# Side-chain changes in a minibinder against 5-formyltetrahydrofolate cyclo-ligase

The binder covered a lysine- and arginine-rich surface of 5-formyltetrahydrofolate cyclo-ligase from Nitrospirota, spanning the N-terminal helix, a loop containing glycine and tyrosine, and neighbouring segments. All structures and binding effects described here were computed, and none was measured.

Target sequence: MLATLKKEIRRGVLGIRDSLSVQDRINFSRQICNNLLNLEEFSKAKVVHFFLNTKSEVITEDAVRKSLLIGKDVVVPVIDKEHKRILLSKLNDYDNELMVMPHGIHEPRTEFFRPVQLNNIDLMAIPGVAFDKSGHRLGYGAGYYDKLLETEHTRPLLVALAFELQIVDEIPVGSHDVRVDMIVTEERIIRITGSAGLHSRLTWNS

Starting 82-residue binder: MSEEEEDKEELKEFALEQVEYFRSDGDPEFLEELKEEVRSYDLDNPLDFKDIYNFMMDILIDAEHIEKFERLYNKVKKRRKR

Predicted complex (target, then binder):
């Protein structure tokens, strides 16, 4: 039942996303980039993580390049195959430090691997298939980000970069996908109430 | 069991093994969700057949496992076109 609902949502949303024209994908991604970079939360972040897009995802190249130009410490994922996890690496030069891996994702070449601990990241831009306004995220099934974030007591501000078409009414109850703090689309910024409060509400003055 | 059914079973068994391999050190409840996702795919349904590929490409991280999955997938895909 739950798996069937998730499968149907993924199929529906990815079908629509895959049908975006190249021009629309580029234009929407550029607007998403602009919306992200104009956030107060982004302005305050010193260390920012970006996924490097694949398939029909939001294109993050412009956001990464602009972040480097304005002096942010930019962090990108690297697959640690031996331990079945994502490592985080500081990127200094978009044009000279990345290579295309067999699965189609750009990653830093080995000689440019500069490890960063998750707790040093202020803002993490993350992907997904679908999101709802409660901050639930439906991923591709792999759970790399869920695995990365499972064991941390403190975490970066989690910002989904998504096309508006990826916003759905409700992600099925019982999902173990990581909840996000914000969703940035080409049309708006959705701030999720209560996502950070799930872990902090018992320990904060409220 | 026909060769077609054997090929489908082999594909699903490999997918389940890879899900287990990927998440064996994680949250057991999330592992079971991923396994139920794999079980939910009806490989005779063309939409499900496309979806299991996309689902597994997110999970598979080793080149040799990706190559094996693609070989198994393509074997089933070739039979569907007959």

Each mutant was built on and compared with the reference, the best design up to that point. Changed residues always belong to the binder, and their contact partners to the target.

## F22M+D25A+E33L+A63G

Binder F22, in helix 1, lay against target A142 and Y144. Loop residue D25 formed a salt bridge with K147, as did E33 in helix 2 with K6, while A63 in helix 4 had no stable partner. Predicted affinity was lower. The mutant could not be placed reliably on the target, possibly because it lacked those acidic groups.

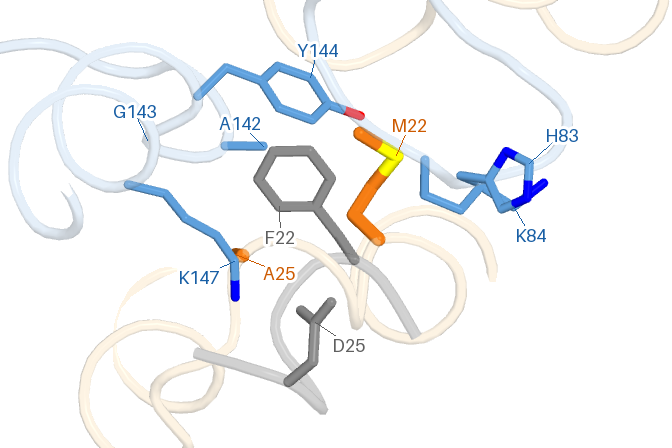
F22M and D25A near target A142, Y144 and K147, with old side chains in gray, new ones in orange and target residues in blue. Throughout, dashed lines are the polar contacts of just the one model drawn; the discussion ignores those that don't recur across predictions.

## F30Y+S40K+D51N+I61V

In helix 2, F30 contacted G143 and H176, and S40 made a backbone hydrogen bond to K7. D51 in helix 3 paired with R11, and loop residue I61 rested on K81 and K84. The predicted effect was negative. No dependable binding position emerged; adding a lysine and removing an acid probably suited this basic surface poorly.

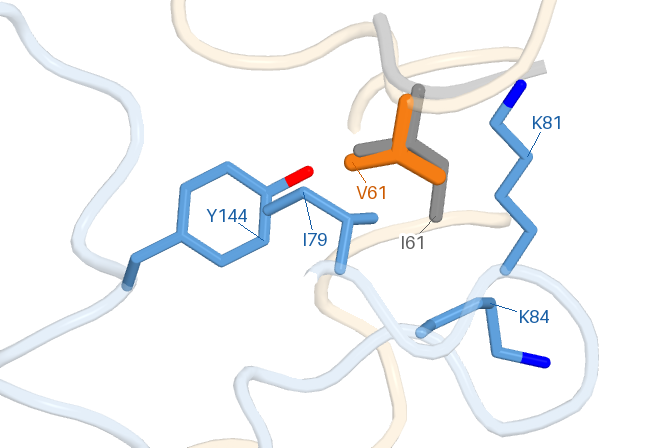
I61V with target I79, K81, K84 and Y144, the mutant overlaid on the earlier pose.

## R23Q+F55Y

R23 in helix 1 bonded to the G143 backbone and formed a salt bridge with E150, while F55 in helix 3 touched G141. The modelled interface improved, and this mutant became the reference. Q23 hydrogen-bonded to the A142 backbone, and Y55 reached R10 as well as G141. Elsewhere, binder E33 gained hydrogen bonds to S175. Tyrosine's polar tip may suit the arginine's surroundings, although neither change was tested alone.

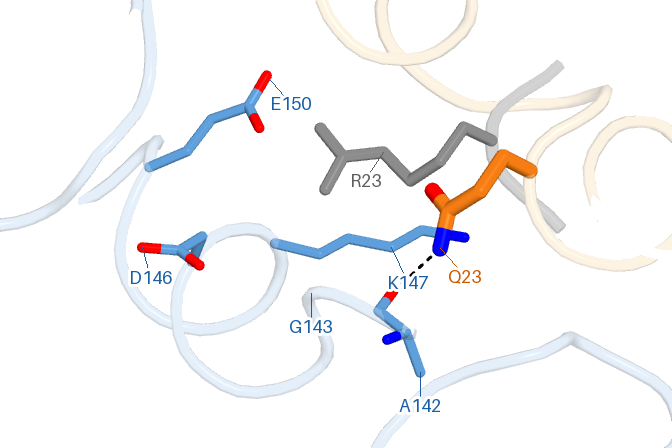
R23Q beside target A142, G143, D146, K147 and E150.

## F30R+E33T

These changes replaced the helix 2 phenylalanine lying on G143 and H176 and the glutamate bonded to S175. Predicted affinity rose, so both were carried forward. R30 formed a salt bridge with D146, whereas T33 only grazed K6, and binder Y55 and I59 lost contact with R10 and G141, respectively. The arginine plausibly exploited an acidic patch on the otherwise basic surface.

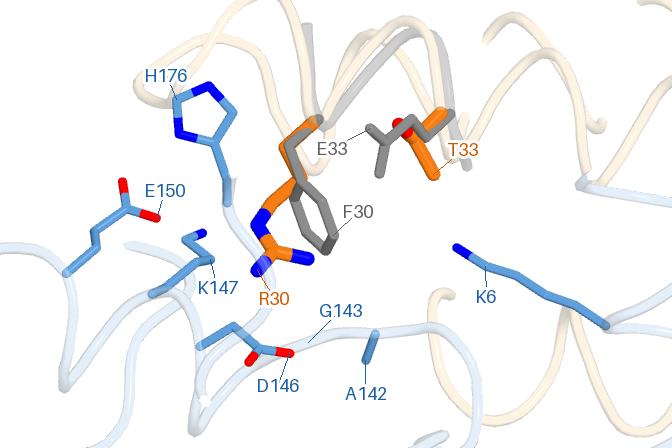
F30R and E33T with target K6, D146, E150 and H176.

## Q23L+T33S+E37D+S40A

In the reference, Q23 and T33 only brushed K147 and K6, respectively. E37 in helix 2 paired with K6 and R10 and, like S40, lay against A3. The predicted effect was positive, making this the new reference. L23 settled on Y144, S33 stayed marginal, and D37 kept the K6 salt bridge. A40 preserved the A3 contact and the backbone bond to K7, while binder Y55 regained R10. Better nonpolar packing may have contributed.

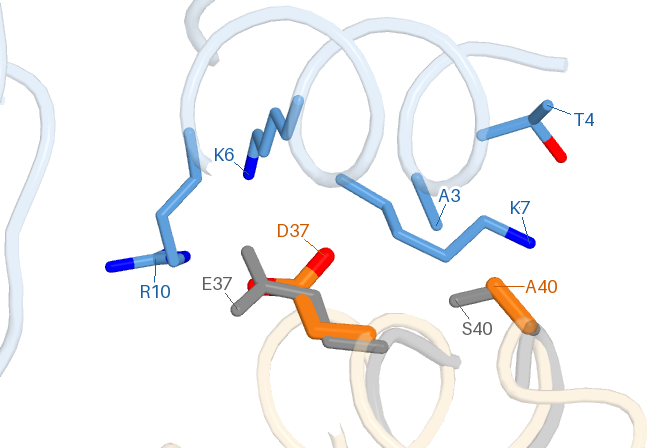
S40A and E37D facing target A3, T4, K6, K7 and R10.

## E36M+D37L+D51Y+Y55W

E36 in helix 2 skimmed A3, D37 and D51 formed salt bridges with K6 and R11, and Y55 leaned on R10. The modelled interface deteriorated sharply. The mutant had no reliable pose, probably because bulky uncharged side chains were poor replacements for acids facing the basic helix.

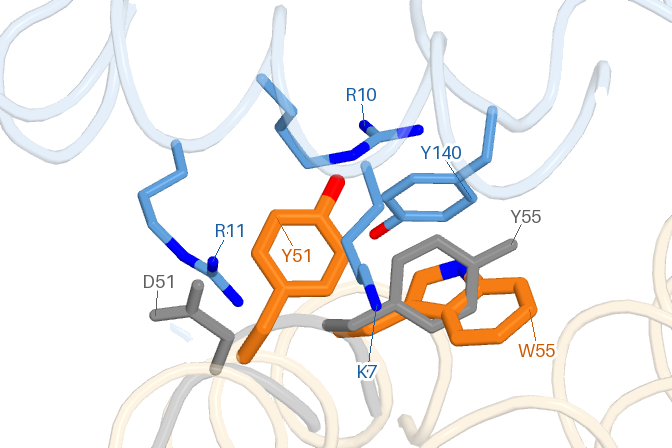
D51Y and Y55W near target K7, R10, R11 and Y140, the mutant overlaid on the earlier pose.

## D27Y+E36I

Loop residue D27 and helical E36 made only glancing contact with H176 and A3, respectively. Predicted affinity was much lower. The binding position became uncertain, which such marginal contacts did not explain, although the loss of negative charge may have mattered.

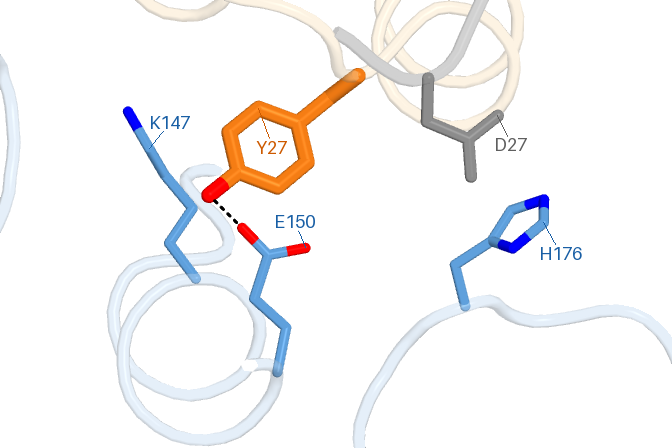
D27Y near target K147, E150 and H176.

## Y41E+D51E

Y41, in the loop after helix 2, lay along K7, and D51 paired with R11. The predicted effect was strongly negative. No trustworthy pose was obtained despite the added negative charge, suggesting that the aromatic packing, the aspartate's shorter reach, or both were important.

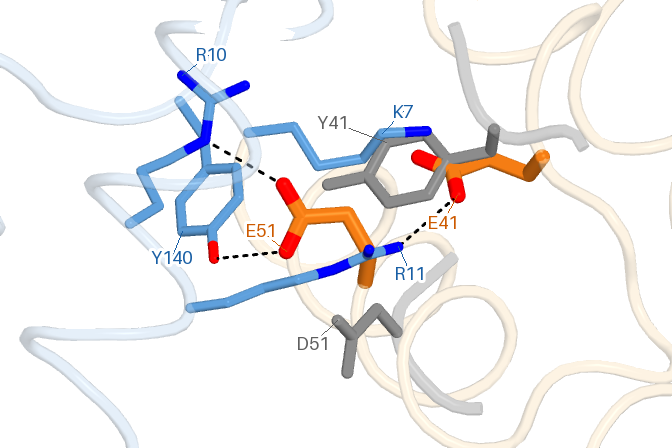
D51E and Y41E with target K7, R10, R11 and Y140.

## D25M+E29V

D25 was in faint contact with K147, as was E29 in helix 2 with H176. Predicted affinity fell substantially. V29 rested on H176, but M25 found no lasting partner, and binder L23 and I61 left Y144 and I79. New polar contacts from binder R30, S33 and D37 evidently did not compensate. Losing acids and peripheral packing together may account for the result.

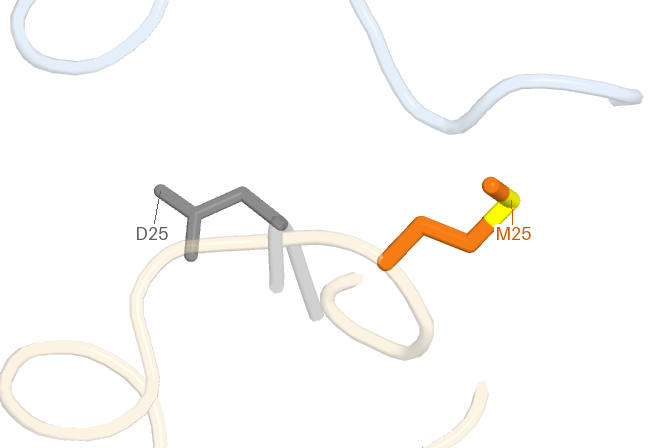
D25M, with the old binder overlaid on the new pose and no target residue near enough to draw.

## L23Q+D25G+D44T+I61S

L23 contacted Y144, D25 grazed K147, loop residue D44 had no steady partner, and I61 lay on I79 and K81. The modelled interface deteriorated markedly. The binder shifted, with Q23 just brushing K147, G25 and T44 unengaged, and S61 retaining only K81. Binder D37 gained a salt bridge with R10, but reduced hydrophobic contact and negative charge probably outweighed it.

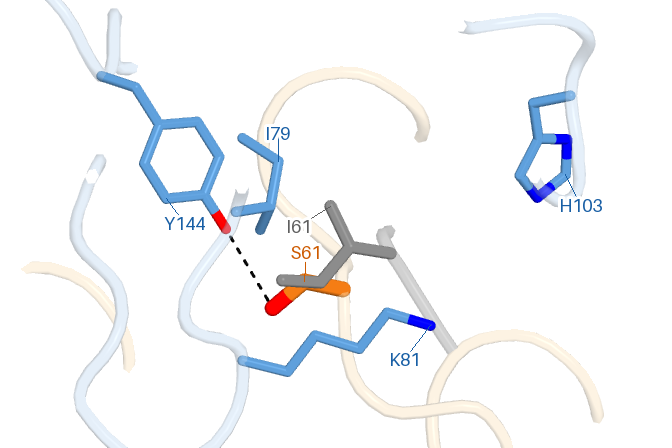
I61S with target I79, K81, H103 and Y144.

## F22A+L23A+L47Q

F22 made slight contact with K84 and Y144, L23 rested on Y144, and L47 in helix 3 lay against R11. Predicted affinity was higher, and the mutant became the reference. Both alanines touched the target only lightly around A142, and Q47 stayed on R11. Binder D25 and R30 gained salt bridges with K147 and E150, and S33 hydrogen-bonded to K6. Trimming helix 1 may have let these polar groups seat better.

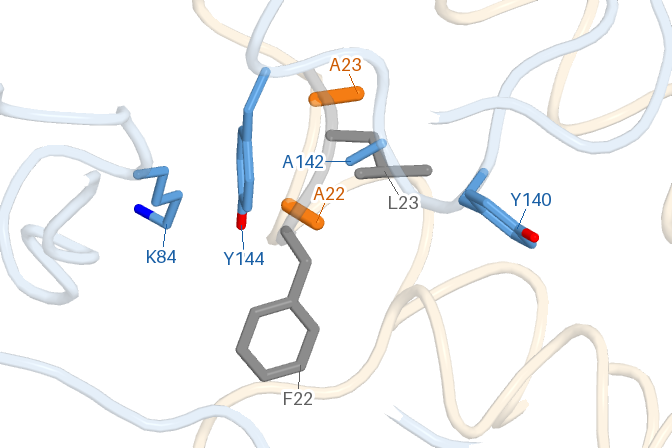
F22A and L23A beside target K84, Y140, A142 and Y144.

## L34T+D58N+R79A

L34 in helix 2 contacted A142, D58 in helix 3 paired with K55 and lay on Y140, and R79 in helix 4 had no stable partner. The predicted effect was negative. T34 bonded to the G141 backbone, A79 remained unengaged, and N58 kept only Y140. Binder I61 exchanged Y144 for K84. The missing K55 salt bridge was a likely cost.

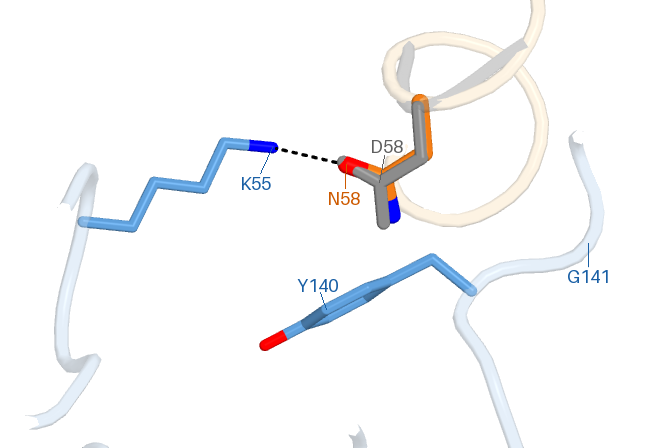
D58N with target K55, Y140 and G141.

## A23L+D58N

A23 lightly touched A142, while D58 engaged K55 and Y140. The modelled interface deteriorated. Leucine added no real packing, N58 lacked the salt bridge, binder Y55 moved from R10 to Y140, and binder I61 lost Y144. The neutral amide presumably could not replace the carboxylate.

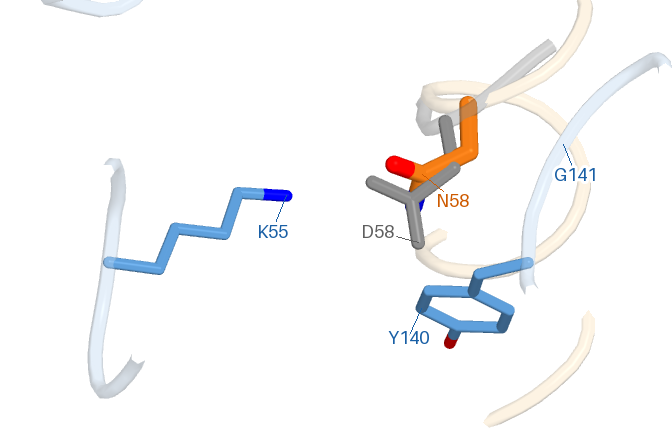
D58N near target K55, Y140 and G141.

## D27S+D58N

D27 sat close to the like-charged E150, and D58 was paired with K55. Predicted affinity was far lower. S27 had no steady contact, N58 retained only Y140, and binder L34, Y55 and I61 lost A142, R10 and Y144, respectively. Any relief of repulsion was apparently outweighed, and the contacts did not fully explain the size of the drop.

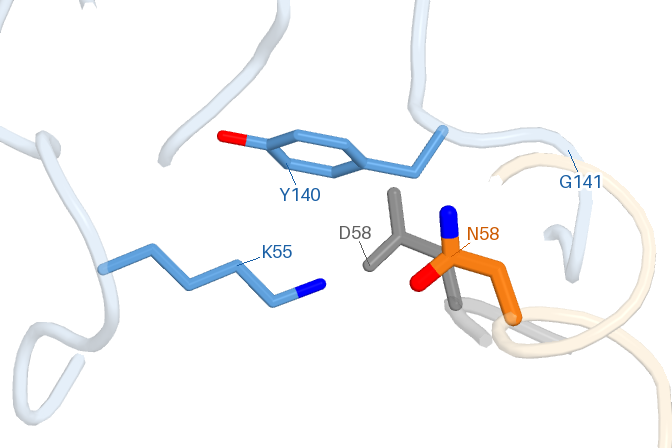
D58N beside target K55, Y140 and G141.

## L34T+D58N

These changes replaced the leucine on A142 and the aspartate on K55 and Y140. The predicted effect was negative. T34 merely skimmed G141, and binder I59 and I61 lost G141 and Y144. Every mutant containing D58N had lower predicted affinity and lacked both the K55 bridge and the I61–Y144 contact, implicating that change without isolating it.

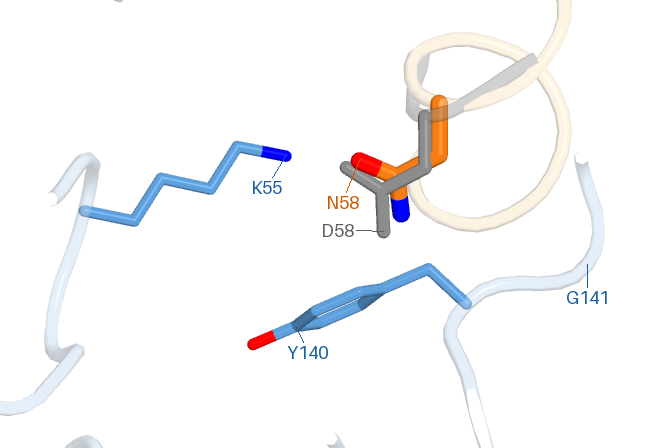
D58N facing target K55, Y140 and G141.

## Final design

The best design was the reference established by F22A+L23A+L47Q, which also carried F30R, E33S, E37D, S40A and F55Y. Its predicted affinity was much higher than that of the starting binder, and its interface was modelled with confidence.

Final sequence: MSEEEEDKEELKEFALEQVEYAASDGDPERLESLKEDVRAYDLDNPQDFKDIYNYMMDILIDAEHIEKFERLYNKVKKRRKR

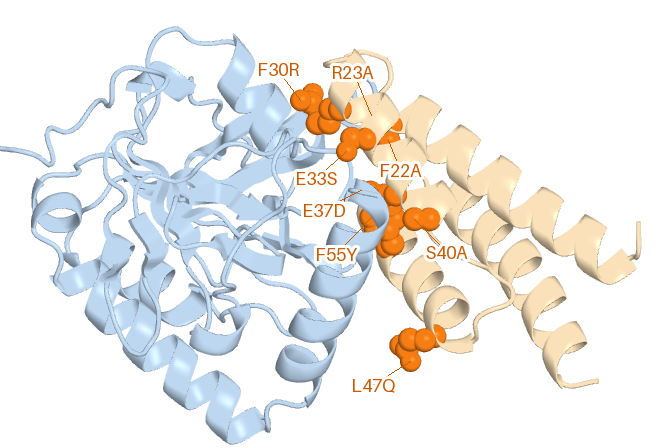
The final complex, with the target in pale blue, the binder in pale orange and side chains that differ from the start as orange spheres.

## What the predictions favor

Because the changes came in groups, these preferences are inferences. The predictions favored acidic binder residues opposite the target's basic groups: D37 at K6 and R10, D48 at K7 and R11, D51 at R11, D58 at K55 and D25 at K147. Binder R30 supplied the opposite charge near E150, and S33 a small hydrogen-bonding group for K6.

Packing came from binder Y21 on K84, Y41 on K7, Y55 on R10, L34 and I59 on A142 and G141, and I61 on K81 and Y144. Alanine sufficed at binder positions 22, 23 and 40, and glutamine at 47.

The predictions argued against neutralizing binder positions 25, 27, 37, 51 or 58, introducing bulky hydrophobic residues opposite the basic helix, and shrinking L34 or I61. Negative charge alone was not enough, since Y41E+D51E added it and still lost a reliable modelled pose.